# Mutating a nanobody against a GyrI-like domain

The surface this nanobody covered had two neighboring parts: a helix with exposed leucines among charged residues, and a loop leading into a strand whose backbone was available for hydrogen bonding. Both belonged to the target, a bacterial GyrI-like small molecule binding domain-containing protein.

Target sequence: MGGKYAKALHKGTYEKLSEAYRYLLLKWLPDSGFELRDQPCFEVYLNRDPRRTKPENLKTEIYIPIK

Starting nanobody: QVQLVESGGGLVQAGGSLRLSCAASGRISGLYFTGWYRQAPGKQRELVAAIFEDDVTEYGDFVKGRFTISRGNAKNTVYLQMNSLSVEDTAVYYCAAVSLRRLSPGSGQWRIYRYWGQGTQVTVSS

In silico complex, binder last:
């Protein structure tokens, strides 16, 4: 829970969320110079009603524990 | 819990080829991707190629079809075939692997484990 996190906002479908993780883990994190902390990553879903939101407008925050 | 051992680096003349191997050992089930990064002196580490658990591949833009990542029959080894090498490909090449573990089904929480090999030098002479 506590400690430093990198936060990324994904705007798009849940199916395209996997592509966001591929980018974050494959390219962003290695290029950043940060190291992972031994803590969980987590998602925060920012949509009050995802059934009433166009899929391309869904918003998910991704939190990666870094040091 | 995952150990990565690279091999196949060395000295090669421009236009030549090399085949890098990365052997994984330990708890290799659940790997999300395995791949290679490279770092030349004074430059940032950059993605070369990766292969995911569903056999999707990704390549760095500089590869331009010259390199091919593949998985061995036993799936504990990943190969990088490097063709049409140029001096700009000179770097230390690192094998890397990532695993993801969900804390519970349907949760928005998981752990990321990242593993690096020791690196293998590739030197391309003119």
């Amino acid at each position: 829970m506590g400690g430093k996190y990198a936060k990324a906002l994904h705007k798009g479908t849940y199916e395209k969320l996997s592509e966001a993780y591929r980018y974050l883990l494959l390219k962003w994190l290695p290029d950043s110079g940060f190291e992972l902390r031994d803590q969980p990553c987590f998602e925060v879903y920012l949509n009050r009603d995802p059934r009433r939101t166009k899929p391309e407008n869904l918003k998910t925050e991704i939190y990666i524990p870094i040091k | 819990q995952v150990q990565l051992v690279e091999s196949g680096g060395g000295l090669v003349q421009a236009g030549g080829s090399l085949r890098l191997s990365c052997a994984a050992s330990g708890r290799i089930s659940g790997l999300y991707f395995t791949g290679w990064y490279r770092q030349a002196p004074g430059k940032q580490r950059e993605l070369v190629a990766a292969i995911f658990e569903d056999d999707v591949t990704e390549y760095g833009d500089f590869v331009k079809g010259r390199f091919t990542i593949s998985r061995g029959n036993a799936k504990n080894t990943v190969y990088l075939q490097m063709n049409s090498l140029s001096v700009e490909d000179t770097a230390v090449y690192y094998c890397a692997a990532v695993s993801l573990r969900r804390l519970s089904p349907g949760s928005g929480q998981w752990r990321i484990y990242r593993y690096w090999g020791q690196g293998t030098q590739v030197t391309v002479s003119s």

Every structure and binding outcome here was computed rather than measured. Numbering runs sequentially along each chain, not by an antibody scheme, and residues belong to the binder unless identified as the target's.

At the start, the nanobody's CDR1 and CDR2 loops and nearby framework gathered around R22, L25 and L26 of the target helix, while the long CDR3 loop ran along the target strand at C41 and E43. Each mutant was made from, and compared with, the best design so far, called the reference.

## 1. R102H

R102H seemed not to matter for predicted binding, and the starting design remained the reference. This CDR3 arginine only grazed target E43, and histidine found no lasting contact, so there was probably little to lose. L100 also slipped off target L25 without evident cost.

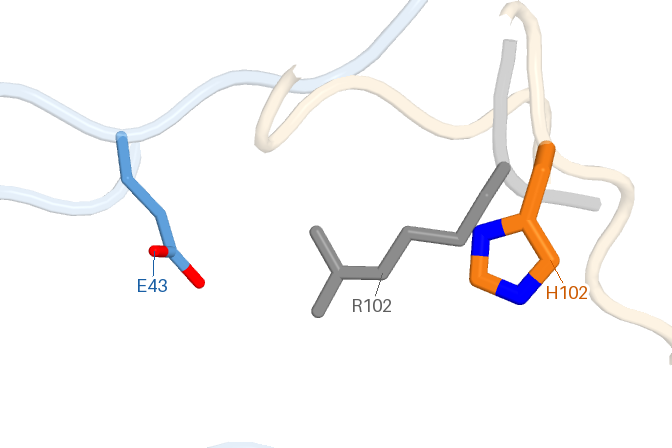
R102H beside target E43, with the old side chain in gray, the new one in orange and the target in blue. Here and below, any dashes link polar atoms that lie close in one sampled model; a bond that most other predictions lack is treated as absent in the text.

## 2. F52W+W110I+I112D

As a variant of the reference, F52W+W110I+I112D was a weaker predicted binder and was dropped. F52 in CDR2 had rested on target R22 and L26. In CDR3, W110 had covered target Y21 and C41, and I112 had sat against target L25, L36 and C41.

The mutant could not be placed reliably, so its contacts were unknown. Putting a charged aspartate into the greasy site at 112 was a plausible cause, though any of the three mutations could have contributed.

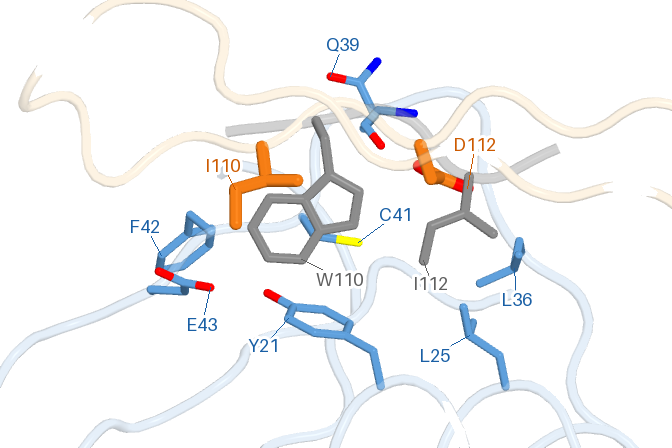
W110I and I112D with nearby target residues, including Y21, L25, L36 and C41.

## 3. D54W+V56W

Following D54W+V56W, the nanobody was expected to bind less tightly, so the reference stood. Both CDR2 residues had engaged target R22, D54 through a salt bridge and V56 through packing. No trustworthy structure emerged, but two bulky tryptophans may have crowded the arginine while removing its charge partner.

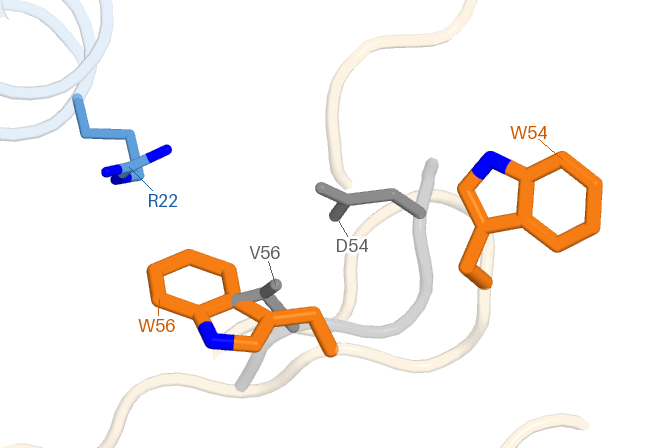
D54W and V56W around target R22.

## 4. R114Y

The predicted effect of R114Y on binding was an improvement, and this mutant became the reference. Near the end of CDR3, arginine had touched target L29, hydrogen-bonded to the backbone of target F34 and formed a salt bridge with target E35.

Tyrosine instead lay against target L25, L29, P30 and L36 and hydrogen-bonded to the backbone of that L25. Framework R45 also gained a hydrogen bond to the target P30 backbone. An aromatic ring with a polar tip apparently suited this hydrophobic patch well enough to outweigh the lost salt bridge.

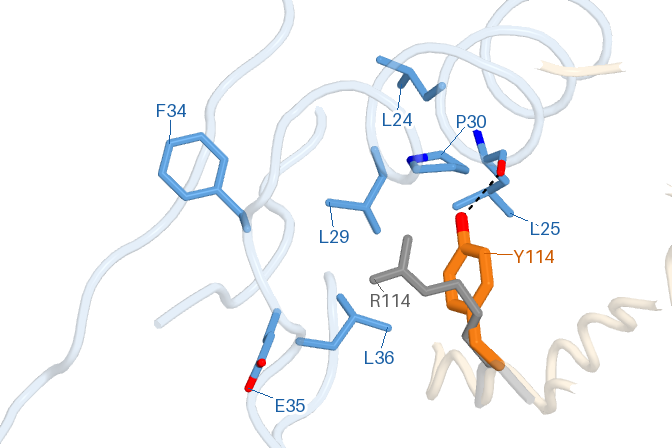
R114Y among target L25, L29, P30, F34, E35 and L36.

## 5. L100A+L103Y+Q109D

L100A+L103Y+Q109D appeared to make little difference to modelled binding and was not kept. Within CDR3, alanine gave up most of L100's contact with target L25, tyrosine lost L103's hold on target P40, and position 109 stayed marginal. Meanwhile, Y113 gained packing and a hydrogen bond with target D38. Either the changes offset each other or none mattered much.

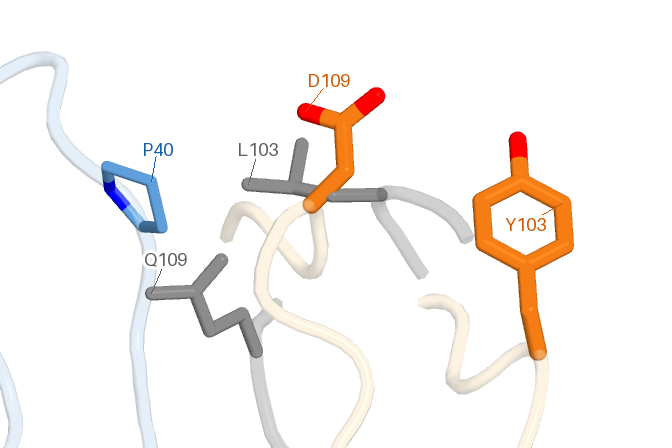
Q109D and L103Y near target P40, with the old binder laid onto the new pose.

## 6. L103I+G108S+Y114L

Compared with the reference, L103I+G108S+Y114L was a far weaker predicted binder and was discarded. L103 had touched target P40, G108 had shared a backbone hydrogen bond with target E43, and Y114 had covered the patch around target L29.

The mutant had no dependable binding geometry. Leucine lacks tyrosine's ring and hydroxyl, which made position 114 a suspect, but this mutant could not separate the three effects.

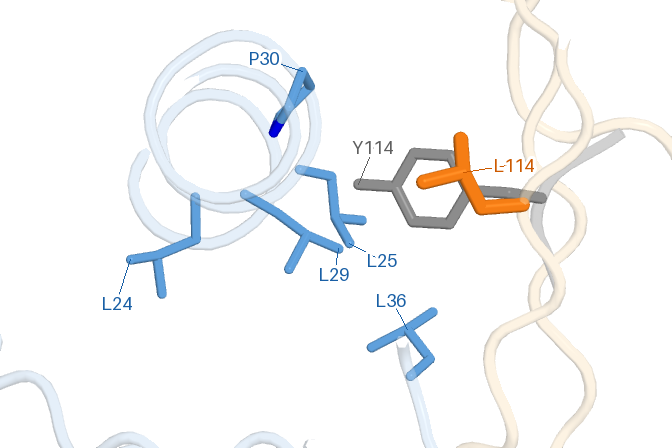
Y114L with target L24, L25, L29, P30 and L36.

## 7. V56Q

After V56Q, the nanobody was predicted to bind about as tightly as the reference, which stayed in place. Valine's packing against target R22 gave way to a hydrogen bond from glutamine. Arginine offers both a hydrocarbon stem and a polar tip, so the two contacts may have been of similar value.

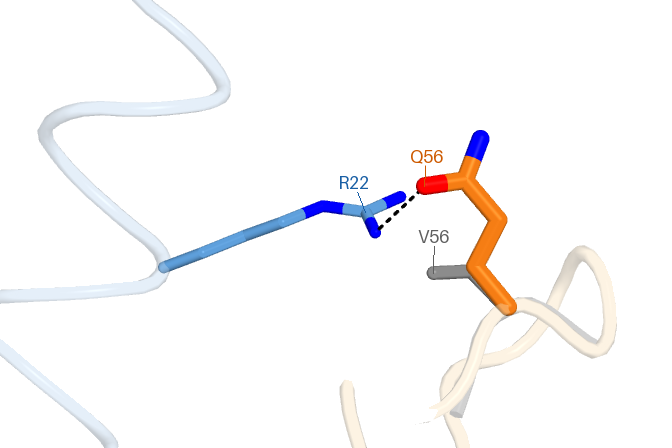
V56Q next to target R22.

## 8. L100V

The computed effect of L100V was neutral, and leucine was retained. The shorter valine only brushed target L25, where leucine had made steady contact. Together with the earlier alanine, this suggested that the contact contributed little.

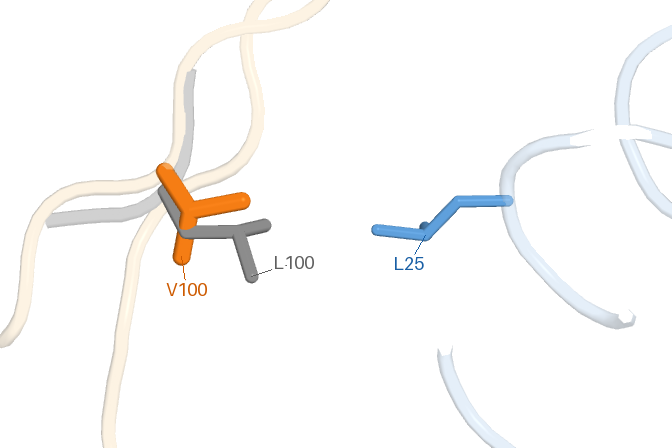
L100V beside target L25.

## 9. D54Q

D54Q did not seem to alter predicted binding and was not carried forward. Glutamine lost the salt bridge to target R22, while A50 and V56 lost their packing against target L26 and R22, respectively. However, E58 formed its own salt bridge with that arginine, so a second acid in CDR2 may have covered for the first.

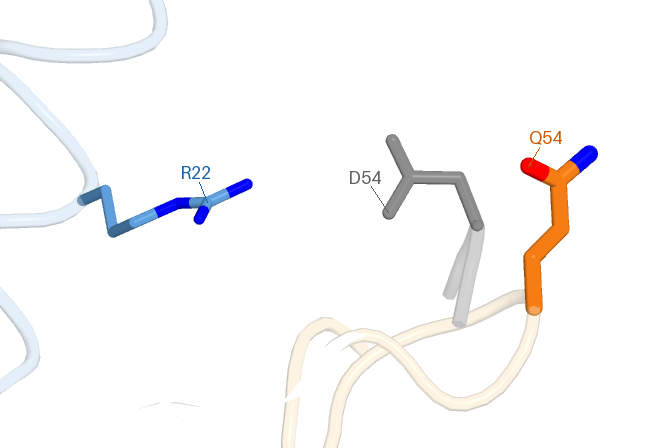
D54Q near target R22.

## 10. F33E+G108A

The F33E+G108A variant was a weaker binder in the predictions and was dropped. F33 in CDR1 had rested on target L25 and L26, and G108 had paired with the target E43 backbone. The mutant's placement was too uncertain to read contacts from. A carboxylate facing two leucines would probably be costly, although G108A could not be cleared of blame.

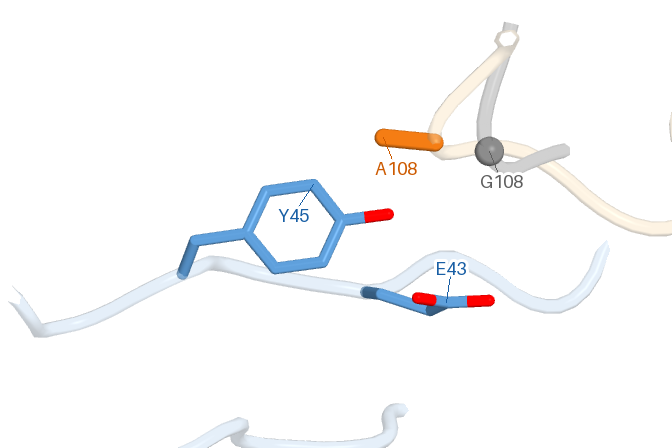
G108A with target E43 and Y45.

## 11. R111W

With R111W, binding was expected to be about as tight as before, and the reference was unchanged. Arginine had formed a salt bridge with target D38 and leaned on target P40. Tryptophan hydrogen-bonded to the same aspartate and covered target Q39 and P40.

Nearby, Q109 replaced L103 against target P40, and Y114 lost its packing with target L25. The exchange looked roughly even.

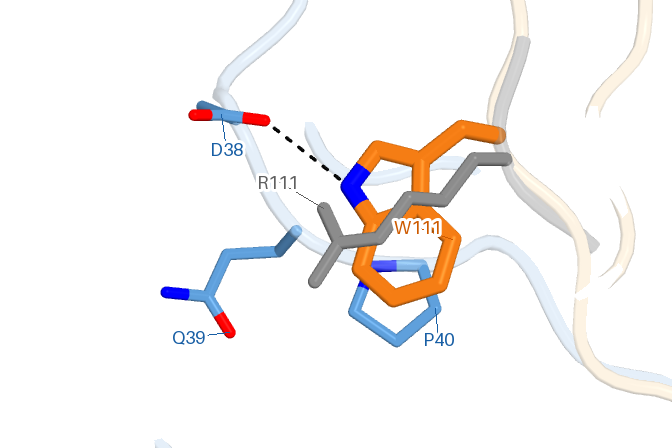
R111W alongside target D38, Q39 and P40.

## 12. W110S+Y114S

Judged against the reference, W110S+Y114S had a neutral predicted effect and was not adopted. S110 kept the backbone hydrogen bond to target C41 but lost the packing there, and S114 retained only a glancing contact with target L36. L100 left target L25, while Y32 in CDR1 gained contact with target Y21 and a hydrogen bond to the target S18 backbone.

Losing the tyrosine at no net cost was surprising. One possibility was that removing the tryptophan compensated.

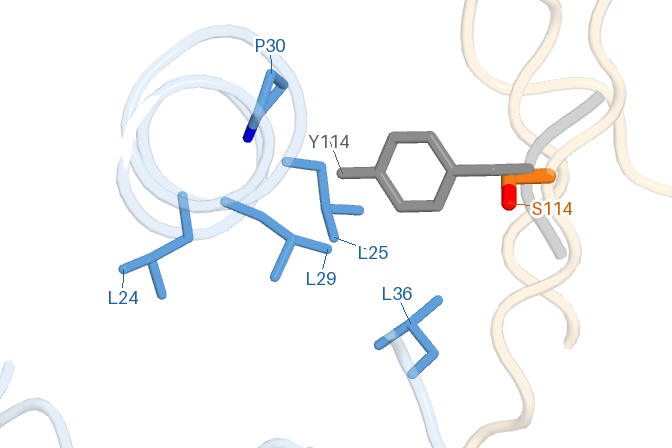
Y114S with target L24, L25, L29, P30 and L36.

## 13. W110A

W110A seemed to help predicted binding, and this mutant became the reference. Alanine gave up the packing against target C41 but preserved the backbone hydrogen bond, which needs no large side chain. Y32 again bonded to the target S18 backbone, R102 gained a salt bridge with target E43, and L100 lost contact with target L25.

The tryptophan had perhaps been too bulky to let its neighbors settle. That reading also fitted the previous mutant, where a gain at 110 could have masked a loss at 114.

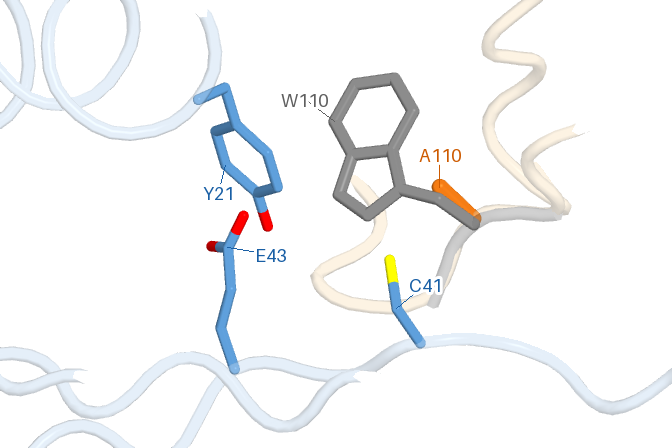
W110A near target Y21, C41 and E43.

## 14. E58D+G108P+A110I

As a variant of the reference, E58D+G108P+A110I was a stronger predicted binder, and all three mutations were carried forward. In CDR2, D58 stayed against target L26 and added a salt bridge with target K27, which framework L47 now touched too.

In CDR3, both backbone hydrogen bonds to the target strand survived. Proline added packing against target E43 and Y45 and may have stiffened the loop, while isoleucine reached target E43 with less bulk than tryptophan. No single mutation could be given the credit.

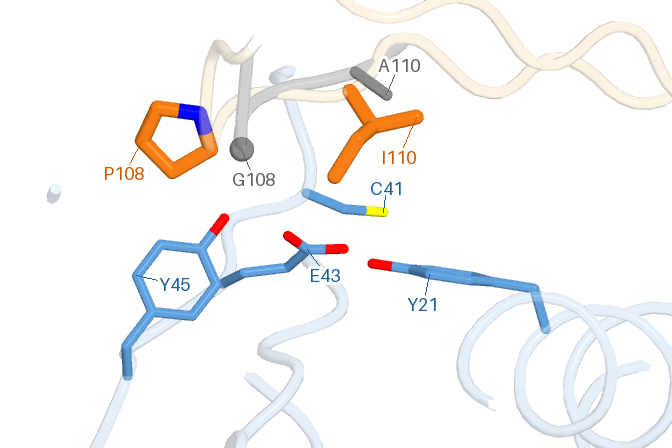
G108P and A110I with target Y21, C41, E43 and Y45.

## 15. I112V+Y113K

Following I112V+Y113K, the nanobody was predicted to bind more tightly, making this the new reference. Valine kept isoleucine's hydrophobic partners, target L25, L36 and C41. Lysine lost Y113's hydrogen bond to target D38 and merely skimmed target L36. These contacts did not explain the gain, and neither mutation was tested alone.

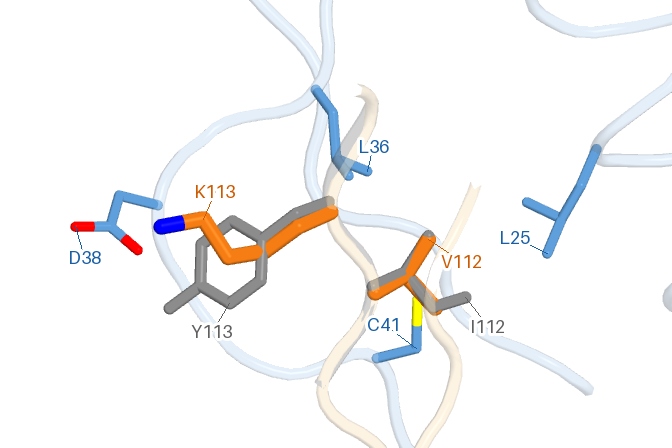
I112V and Y113K with target L25, L36, D38 and C41.

## 16. Q109Y

The modelled effect of Q109Y on binding was neutral, so glutamine stayed. It had made only faint contact with target P40, C41 and F42, whereas tyrosine settled against the proline and phenylalanine. The extra packing brought no evident benefit, for reasons the contacts did not reveal.

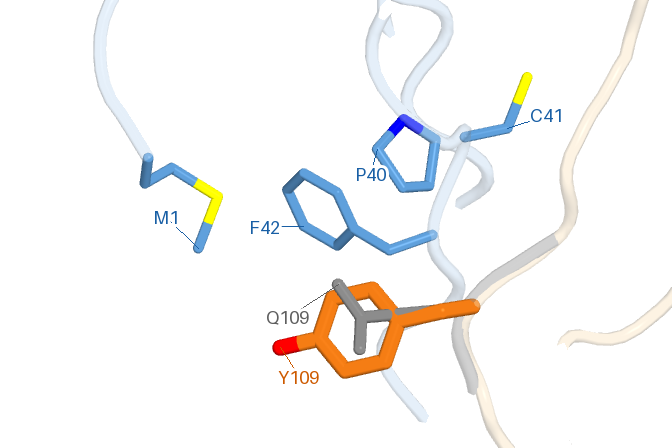
Q109Y near target M1, P40, C41 and F42.

## 17. D58Q+I110W+R111L

D58Q+I110W+R111L seemed to hurt predicted binding severely and was discarded. Q58 and L111 kept their packing but lost the salt bridges to target K27 and D38, respectively. W110 held the backbone bond to target C41 and both touched and hydrogen-bonded to target Y21 and E43.

Elsewhere, V56 and L100 gained contacts, but Y32, L47 and L103 came away from target Y21, K27 and P40, respectively. Lost charge pairing and renewed crowding at 110 were both plausible causes.

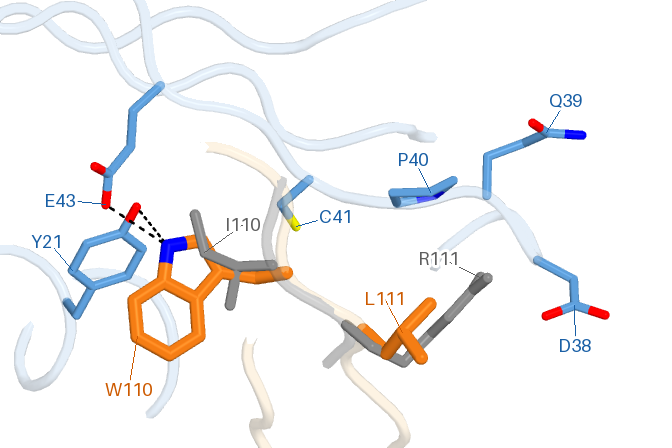
I110W and R111L with target Y21, D38, P40, C41 and E43.

## 18. Y114L

Relative to the reference, Y114L was a weaker predicted binder, and tyrosine was kept. It had hydrogen-bonded to the target L25 backbone and lain against target L25, L29 and L36. Leucine scarcely reached target L29, and Y32 also lost contact with target L25. Hydrophobicity alone was apparently insufficient here without tyrosine's reach, flat ring or hydroxyl.

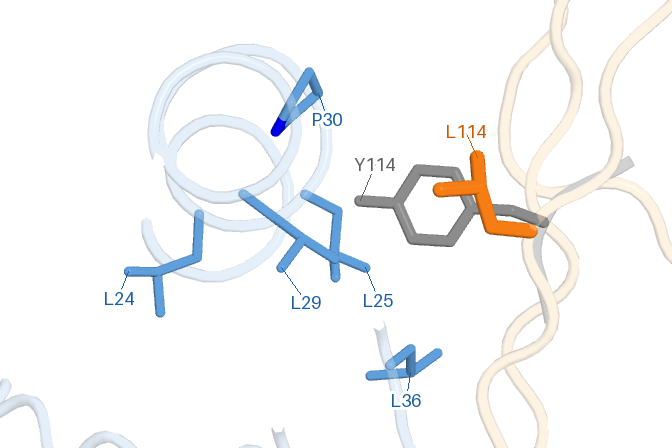
Y114L among target L24, L25, L29, P30 and L36.

## The final design

The best design was mutant 15, which differed from the start by E58D+G108P+W110I+I112V+Y113K+R114Y. It was predicted to bind far better than the starting nanobody, and its interface was modelled with confidence.

Final sequence: QVQLVESGGGLVQAGGSLRLSCAASGRISGLYFTGWYRQAPGKQRELVAAIFEDDVTDYGDFVKGRFTISRGNAKNTVYLQMNSLSVEDTAVYYCAAVSLRRLSPGSPQIRVKYYWGQGTQVTVSS

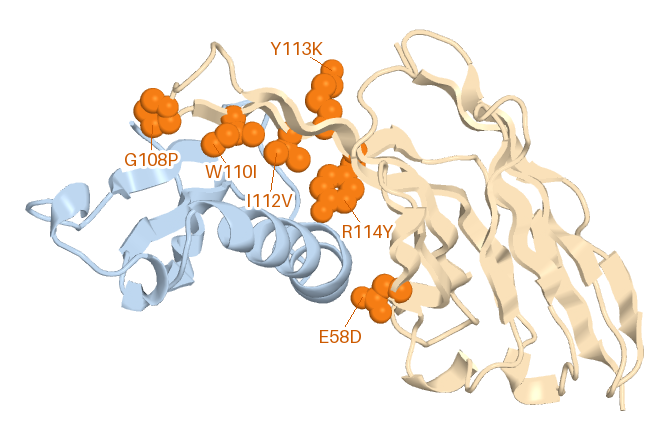
The whole final complex, with the target in pale blue, the binder in pale orange and side chains that differ from the start as orange spheres.

## What this target wants from a binder

Over the target helix, the predictions favored aromatic and hydrophobic cover, with Y32, F33, Y37, L47 and F52 gathered around target L25 and L26. The clearest single preference was for tyrosine at 114, which outperformed both arginine and leucine against target L25, L29 and L36. Next to it, a branched hydrophobic residue such as valine suited position 112.

Along the target strand, the favored designs held backbone hydrogen bonds from positions 108 and 110 to target E43 and C41. Alanine did better than tryptophan at 110, and isoleucine there worked in a combination that included proline at 108. Complementary charges completed the final interface: D54, D58, R102 and R111 paired with target R22, K27, E43 and D38, respectively. Single replacements at 54, 102 and 111 were tolerated in earlier references, so these pairs may have mattered less individually.

The predictions argued against tryptophan at 110, leucine at 114 and paired tryptophans at 54 and 56. With less certainty, because the mutations came in groups, they also disfavored acids at the hydrophobic positions 33 and 112, and removing the charges at 58 and 111 together.